# A nanobody against a Tolumonas DUF2835 protein

An arginine sits on one of the strands of the target, a DUF2835 family protein from Tolumonas, with a glutamine two places along and hydrophobic side chains nearby. The starting nanobody (VHH) meets this surface mainly through its CDR2 loop.

Target sequence: MNVFMIYTFRIDISSDDVLKFYQGTLEAISVVSEQGARLQFPFYHLRPFISKIGIKGRFRMVIDTDNRISVIEQIS

Starting nanobody: QVQLVESGGGLVRTGGSLRLSCAASGSISSDALMKWYRQAPGLQREWIATITSEGLILYASSVEGRFTGSRENEETVYLYLNNLEPEDTAVYYCEVRMPRTRRSYWGQGTQVTVSS

This is the structural model for those sequences.
């Protein structure tokens, strides 16, 4: 039984696509993790990482023992 | 006591789409996981997707983006099946898992049949 799960993935979202999330046109992000799993999660988890060019980088997601997203952090 | 009822199955042609529903009744915790599985005749039950209470969805690689989950509320989730193929023919099951108590509850399943 897993105590927690760790996924890593890359995000490359343009500033135009970030606007679509603010406008409510898109509410969720879909990625394929480096572990091979397809993930979908609410965009608001990426809000801290928005920049002038959108969102670009490599991220780590940790899912805790209560199956909640414990942290999403940019690692590169 | 939790009861789960799946619905939305049926007969569709190859390339067709269906929306499966799973409705829970009874006390489920706010952190409950709702999961989709399927079981084809003579095969073991196969995990398809996990939908968490906060909107994280994990998918099996076997469905390759053709299936999309969603959660309407704490008691109801959907599974959208797109571009169906005969190999998707199976009984589709919903499970709710309470992480804290480690209890699981299952529905009766809904049959999906894909004809050529």
């Amino acid at each position: 039984m897993n105590v927690f799960m760790i996924y890593t993935f890359r995000i490359d979202i343009s500033s135009d696509d970030v606007l679509k999330f603010y406008q409510g046109t898109l509410e969720a992000i879909s990625v394929v993790s480096e572990q091979g799993a397809r993930l979908q999660f609410p965009f608001y988890h990426l809000r801290p990482f928005i920049s002038k060019i959108g969102i670009k980088g490599r991220f780590r997601m940790v899912i805790d023992t209560d199956n909640r997203i414990s942290v999403i952090e940019q690692i590169s | 006591q939790v009861q789960l009822v799946e619905s939305g199955g049926g007969l569709v042609r190859t390339g067709g789409s269906l929306r499966l529903s799973c409705a829970a009744s009874g006390s489920i915790s706010s952190d409950a996981l709702m999961k989709w599985y399927r079981q084809a005749p003579g095969l073991q039950r196969e995990w398809i997707a996990t939908i968490t209470s906060e909107g994280l969805i994990l998918y099996a690689s076997s469905v390759e983006g053709r299936f999309t989950g969603s959660r309407e509320n704490e008691e109801t989730v959907y599974l959208y099946l797109n571009n169906l193929e005969p190999e998707d023919t199976a009984v589709y099951y919903c499970e709710v898992r309470m992480p804290r108590t480690r209890r699981s509850y299952w529905g009766q399943g809904t049959q999906v049949t894909v004809s050529s």

Every structure and binding effect here comes from computation, not measurement. Numbering runs sequentially along each chain and follows no antibody scheme. Each variant is made from, and compared with, the best design so far, called the incumbent.

## The three CDR loops

The binder's S30 in CDR1 and R102 in CDR3 have no lasting contact with the target. Is there a predicted binding penalty from S30G+R102W?

Yes, a large one. The variant has no reliable bound pose, and the contacts do not explain why.

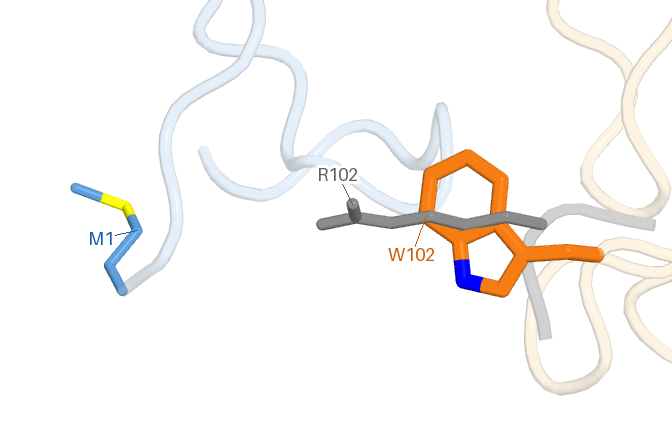
R102W near target M1, with the old side chain gray, the new one orange and target residues blue. Here and below, any dashes link polar atoms that lie close in one sampled model; a bond that most other predictions lack is treated as absent in the text.

The binder's L33 rests against target N67, and its L58 against target Y7 and L39. Its Y59 lies along target R38, pairs with that residue's backbone and hydrogen-bonds to target Q40. Would L33A+L58F+Y59S tighten or loosen the predicted grip?

Loosen it greatly, leaving the placement uncertain. Two side chains shrink while a third becomes a rigid ring, and their effects cannot be separated.

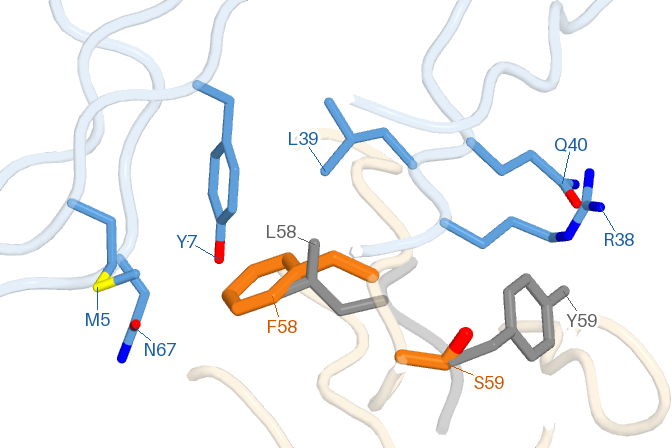
L58F and Y59S with target Y7, R38, L39 and Q40.

The binder's E54 touches target R68 and I69 and hydrogen-bonds to the I69 backbone, while its G55 grazes target Q40, F41 and P42. Would E54L+G55L be expected to bind more weakly or more strongly?

Far more weakly, with no dependable pose. A leucine side chain cannot hydrogen-bond, so giving up the glutamate may be part of the cost.

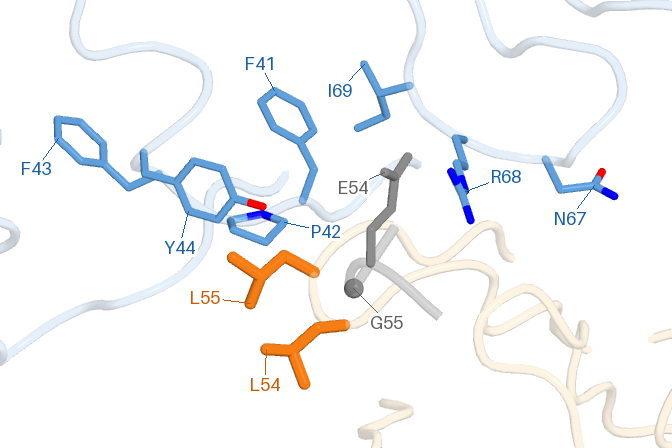
E54L and G55L laid onto the earlier design's pose, near target F41, P42, R68 and I69.

## CDR2 and the target's strands

The binder's L58 sits against target Y7 and L39. Is L58K likely to make the modelled binder stickier?

No, it is likely unchanged, and the incumbent stays. The lysine keeps the L39 contact but loses Y7. Its hydrocarbon stem may partly stand in for leucine.

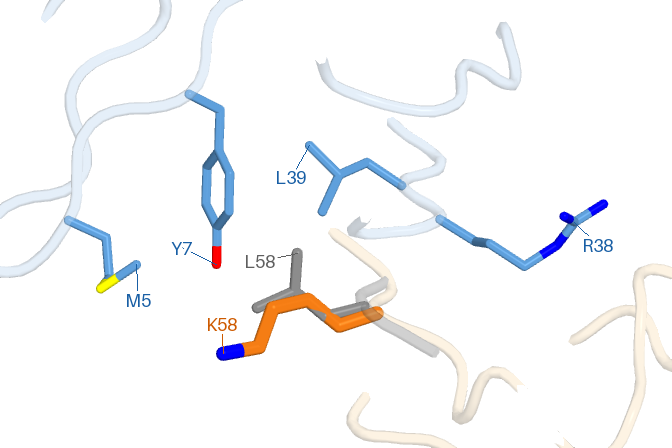
L58K beside target Y7 and L39.

The binder's E54 meets target R68 and I69, its L58 meets Y7 and L39, and its Y59 meets R38 and Q40. Does E54W+L58V+Y59K carry a predicted penalty?

Yes, a heavy one, and no clear binding arrangement emerges. Losing the glutamate's hydrogen bond, shortening position 58 or putting a positive lysine beside target R38 could each contribute.

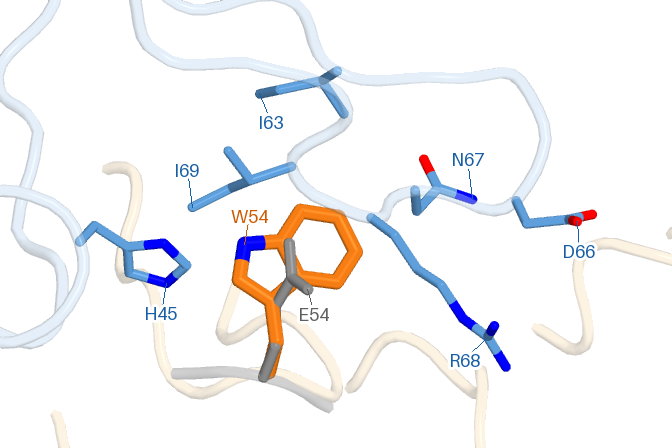
E54W laid onto the earlier design's pose, near target N67, R68 and I69.

The binder's Y59 engages target R38 and Q40, whereas its R102 has no regular partner. Would Y59W+R102V tighten or loosen the computed hold?

Loosen it, and the pose becomes doubtful. The larger ring may fit poorly, though R102V could also be responsible.

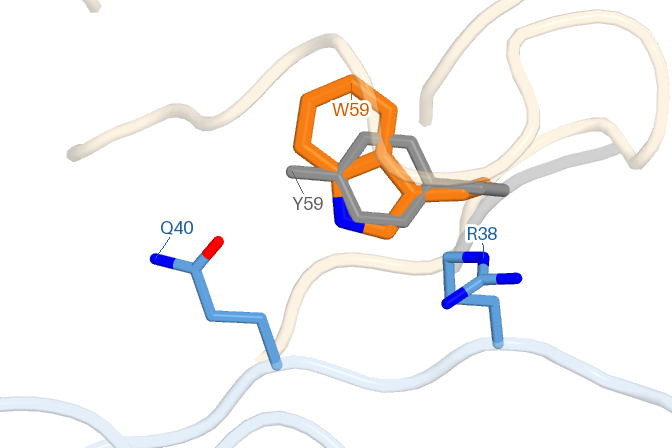
Y59W with target R38 and Q40.

The binder's G55 only skims target Q40, F41 and P42. Is G55M predicted to bind more weakly or more strongly than the incumbent?

Probably neither, so the incumbent stays. The methionine reaches target P42. There is evidently room for a flexible side chain here, but this contact seems to add little.

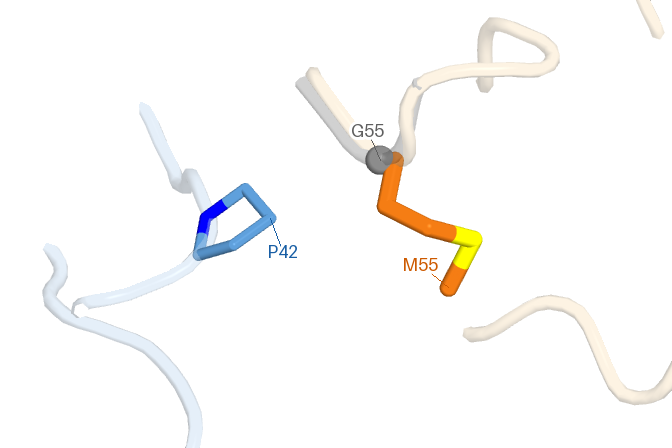
G55M next to target P42.

The binder's L33 touches target N67, and its I57 lies against target Q40, the two joined backbone to backbone. Is L33F+I57L likely to be stickier?

No, it is predicted to be less sticky, with an uncertain pose. Isoleucine branches next to the backbone and favors strands more than leucine does, which may matter, but the new phenylalanine could be at fault instead.

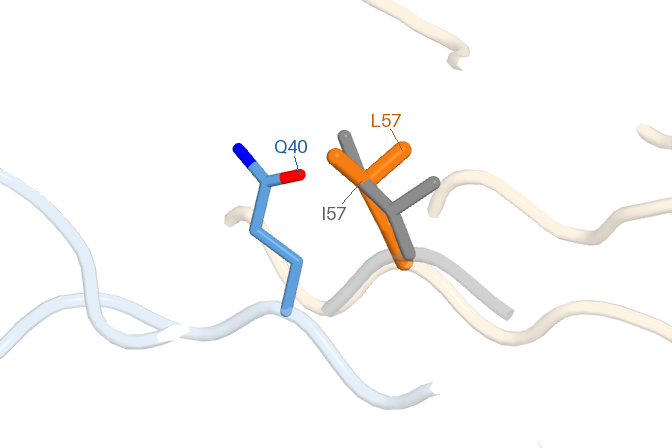
I57L beside target Q40.

The binder's G55 brushes target Q40, F41 and P42, its L56 nestles against I63 and I69, and its Y59 engages R38 and Q40. Any expected penalty from G55A+L56P+Y59F?

Yes, a severe one, with no convincing placement on the target. Proline restricts the backbone and has no amide hydrogen to donate, so it may distort this stretch, although it is not tested alone.

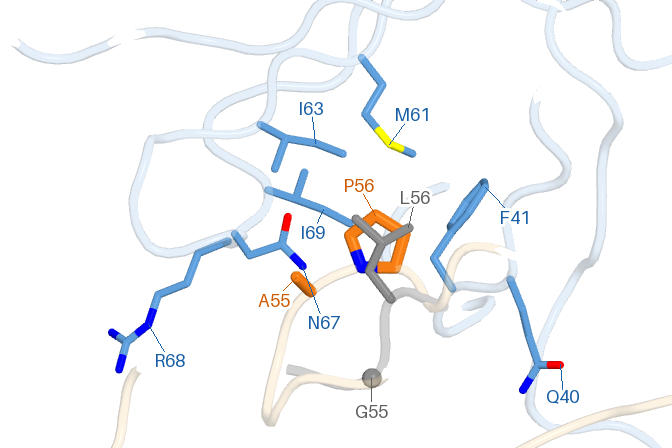
G55A and L56P among target Q40, F41, I63 and I69.

The binder's L58 leans on target Y7 and L39. Would L58I tighten or loosen the modelled grip?

Tighten it, and L58I joins the incumbent. The isoleucine touches the same two residues, so the contacts do not explain the gain. Its shape may fit better, or its preference for strands may steady the neighboring backbone pairing.

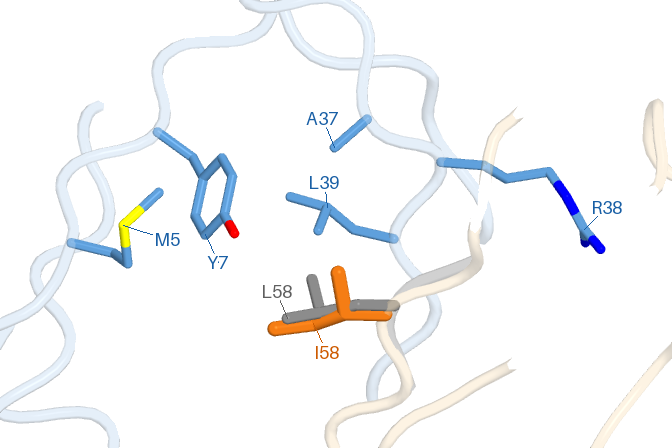
L58I against target Y7 and L39.

In the new incumbent, the binder's L56 touches target F41, M61 and I69, and its Y59 still meets R38 and Q40. Would L56V+Y59F bind more weakly or more strongly?

Much more weakly, by prediction. The valine keeps F41 and I69 but loses M61. The phenylalanine keeps its R38 contacts but cannot hydrogen-bond to Q40, which instead bonds to the backbone of binder G69. Poorer filling of the hydrophobic patch is a plausible cause, though the lost hydroxyl may contribute.

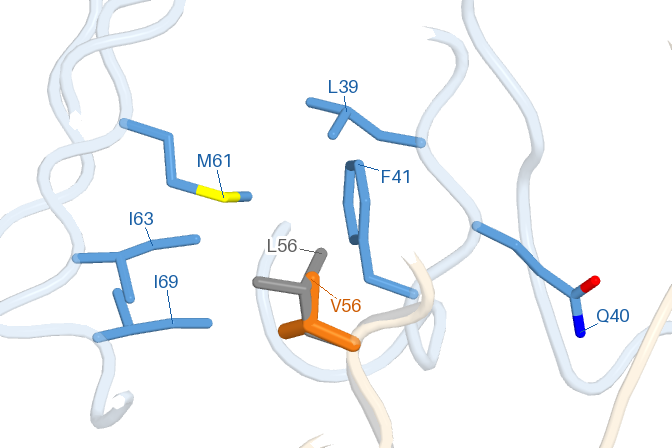
L56V with target F41, M61, I63 and I69.

The binder's G55 lightly touches target Q40, F41 and P42, its I57 pairs with Q40, and its Y59 engages R38 and Q40. Is G55I+I57L+Y59W likely to add stickiness?

No, predicted binding falls steeply and the pose is unresolved. I57L and Y59W have each appeared in a losing variant already, but no one change can be blamed.

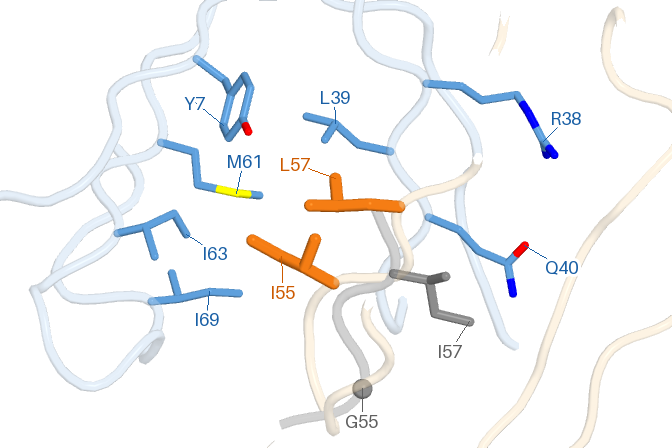
G55I and I57L laid onto the earlier design's pose, near target L39, Q40, I63 and I69.

The binder's I57 pairs with target Q40 and its I58 rests on Y7 and L39, while M98 in CDR3 has no persistent contact. Does I57T+I58Y+M98E bring a computed penalty?

Yes, a large one, without a trustworthy pose. All three changes add polarity, and tyrosine may also be too bulky for position 58.

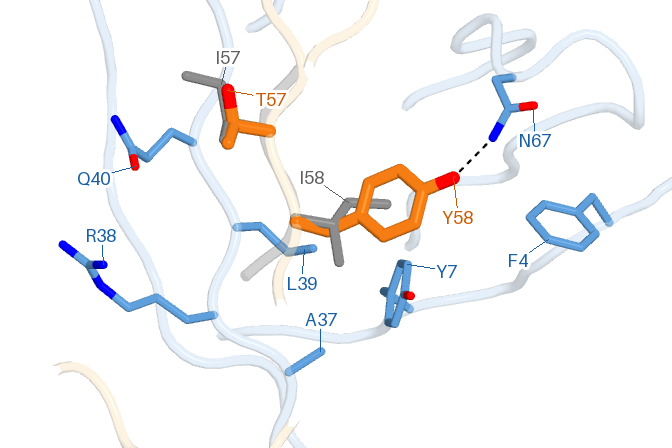
I57T and I58Y near target Y7, L39 and Q40.

## The surface around target R38 and L39

The binder's M34 makes no sustained target contact. Its Y59 pairs with the backbone of target R38, lies along that residue and hydrogen-bonds to Q40. Would M34F+Y59S tighten or loosen the expected grip?

Tighten it, and both changes are carried forward. F34 stays out of contact, and S59 keeps only the backbone bond to R38. Binder S61 now touches target G36, while binder F67 loses its backbone bond to R38.

The tyrosine is therefore dispensable in this setting, and its removal alone is unlikely to explain the earlier losses. The smaller serine may let the chain settle differently, or F34 may firm up the nanobody's core.

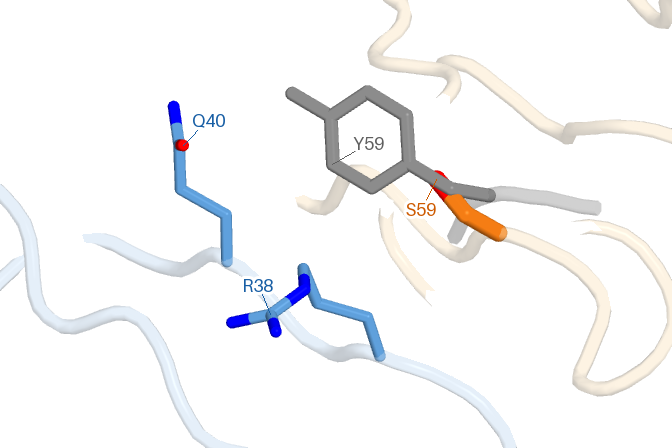
Y59S with target R38 and Q40.

The binder's I58 sits on target Y7 and L39. Is I58W expected to be weaker or stronger than the incumbent?

Far weaker. The tryptophan keeps both contacts, hydrogen-bonds to Y7 and reaches target I63 and N67, but binder D31 loses its salt bridge to target R68. The large ring probably displaces other parts of the interface, at a cost its extra contacts do not repay.

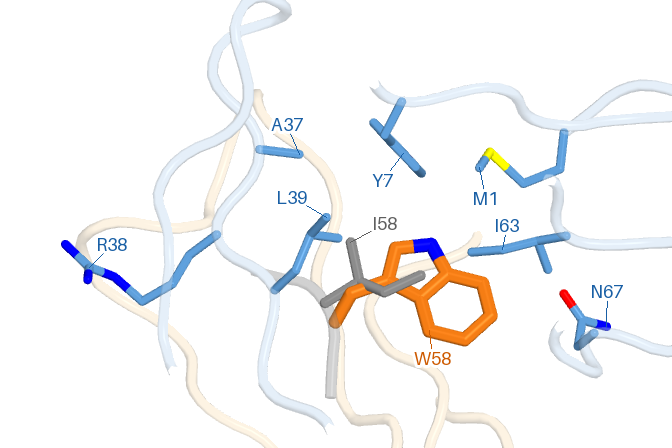
I58W among target Y7, L39, I63 and N67.

The binder's I58 touches target Y7 and L39, and its S59 pairs with the R38 backbone. Is I58F+S59P likely to be stickier?

No, it is predicted to be much less sticky, and its position is unclear. Proline cannot donate a backbone hydrogen bond, and every aromatic residue tried at 58 has been part of a large loss, so both changes are suspect.

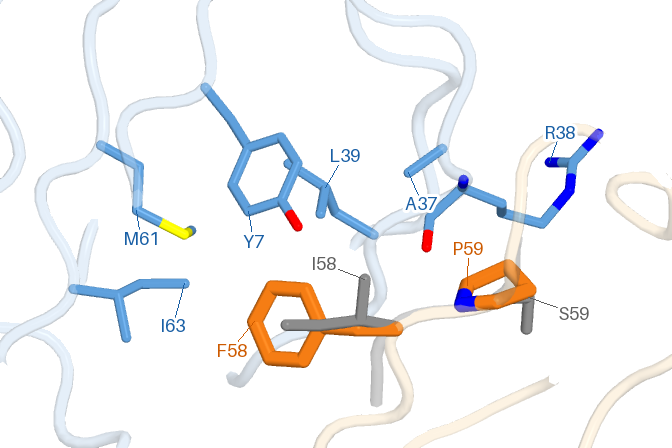
I58F and S59P laid onto the earlier design's pose, near target Y7, R38 and L39.

## The hydrophobic patch and the target's loop

The binder's L56 now lies against target M61, I63 and I69, its I57 pairs with Q40, and its P99 just reaches D66. Any predicted penalty from L56T+I57W+P99Y?

Yes, a steep one, with no credible pose. A small, polar threonine probably suits that oily patch poorly, though the two new rings may also interfere.

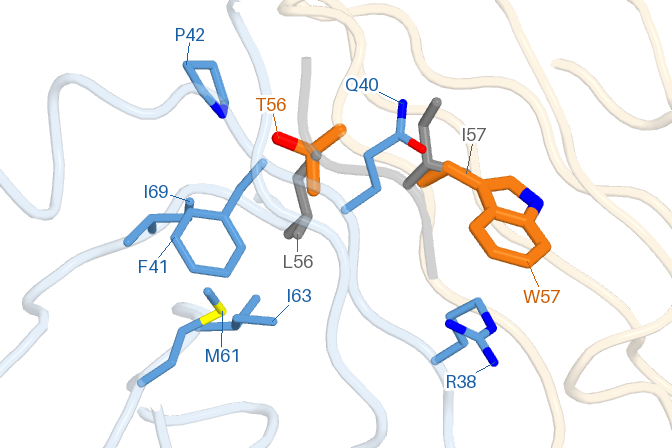
L56T and I57W laid onto the earlier design's pose, near target Q40, M61, I63 and I69.

The binder's L33 touches target N67, its T50 grazes the same residue, and its G55 skims Q40, F41 and P42. Would L33M+T50A+G55I tighten or loosen the predicted hold?

Tighten it, and all three changes enter the incumbent. The pose shifts: I55 takes over target M61, I63 and I69, while binder L56 leaves M61 and I63. M33 reaches target F4 and M5 as well as N67, binder W47 also meets M5, and A50 has no stable contact. Binder D31 trades its R68 salt bridge for a backbone hydrogen bond to N67, ending up near the like-charged target D66.

CDR2 appears to slide by one residue, so binder L56 pairs with target Q40, I57 covers Y7 and L39, and I58 pairs with R38. Broader hydrophobic contact may explain the gain. G55I also appeared in a losing variant, so the credit belongs to the combination.

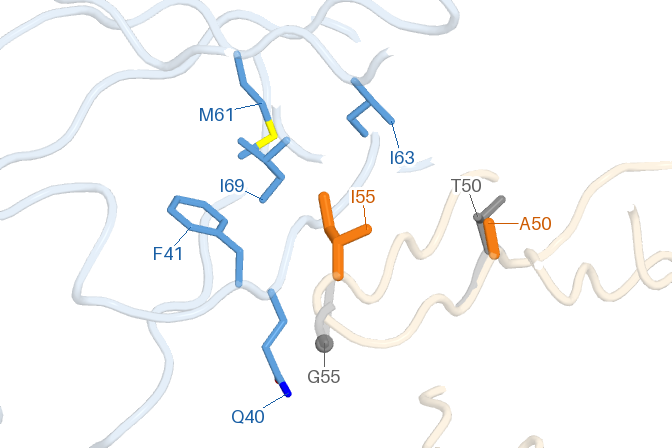
G55I and T50A, with the old binder laid onto the new pose, near target M61, I63 and I69.

The binder's D31 bonds through its backbone to target N67 and sits near D66. Its E54 now touches P42 and hydrogen-bonds to Y44, H45 and the I69 backbone, and its I57 covers Y7 and L39. Would D31Q+E54L+I57M bind more weakly or more strongly?

Far more weakly, the model suggests, with no settled pose. Any relief of charge repulsion at D66 may be outweighed by losing the glutamate's hydrogen bonds or the isoleucine's fit.

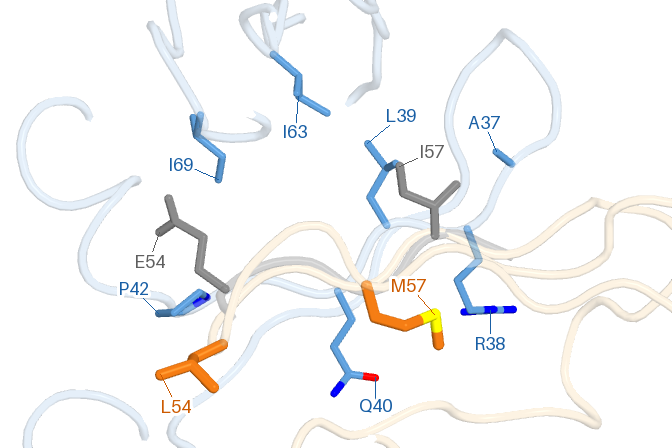
E54L and I57M near target L39, P42 and I69.

## The whole interface

The best design carries L33M+M34F+T50A+G55I+L58I+Y59S. It is predicted to bind far better than the starting nanobody, and its interface is modelled with confidence.

Final sequence: QVQLVESGGGLVRTGGSLRLSCAASGSISSDAMFKWYRQAPGLQREWIAAITSEILIISASSVEGRFTGSRENEETVYLYLNNLEPEDTAVYYCEVRMPRTRRSYWGQGTQVTVSS

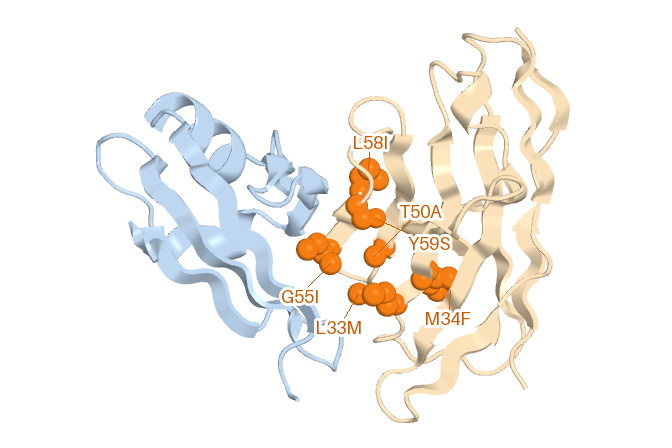
The final complex, with the target pale blue, the binder pale orange and the side chains that differ from the start as orange spheres.

The predictions favor a binder strand that pairs backbone to backbone with target R38 and Q40, here through I58 and L56. Between and beside those residues they favor medium-sized aliphatic side chains: I55 against target M61, I63 and I69, and I57 against target Y7 and L39. Binder M33 and W47 extend the hydrophobic contact to target M5, with M33 also covering F4.

At the rim, the favored design uses acidic side chains, with binder E54 hydrogen-bonding to target Y44, H45 and the I69 backbone, and binder E64 forming a salt bridge with target R38.

The predictions argue against a bulky ring facing target Y7 and L39. They also discourage proline in the pairing strand, a smaller residue on the patch around target M61, and a hydrophobic replacement for binder E54, though those three were tried only alongside other changes.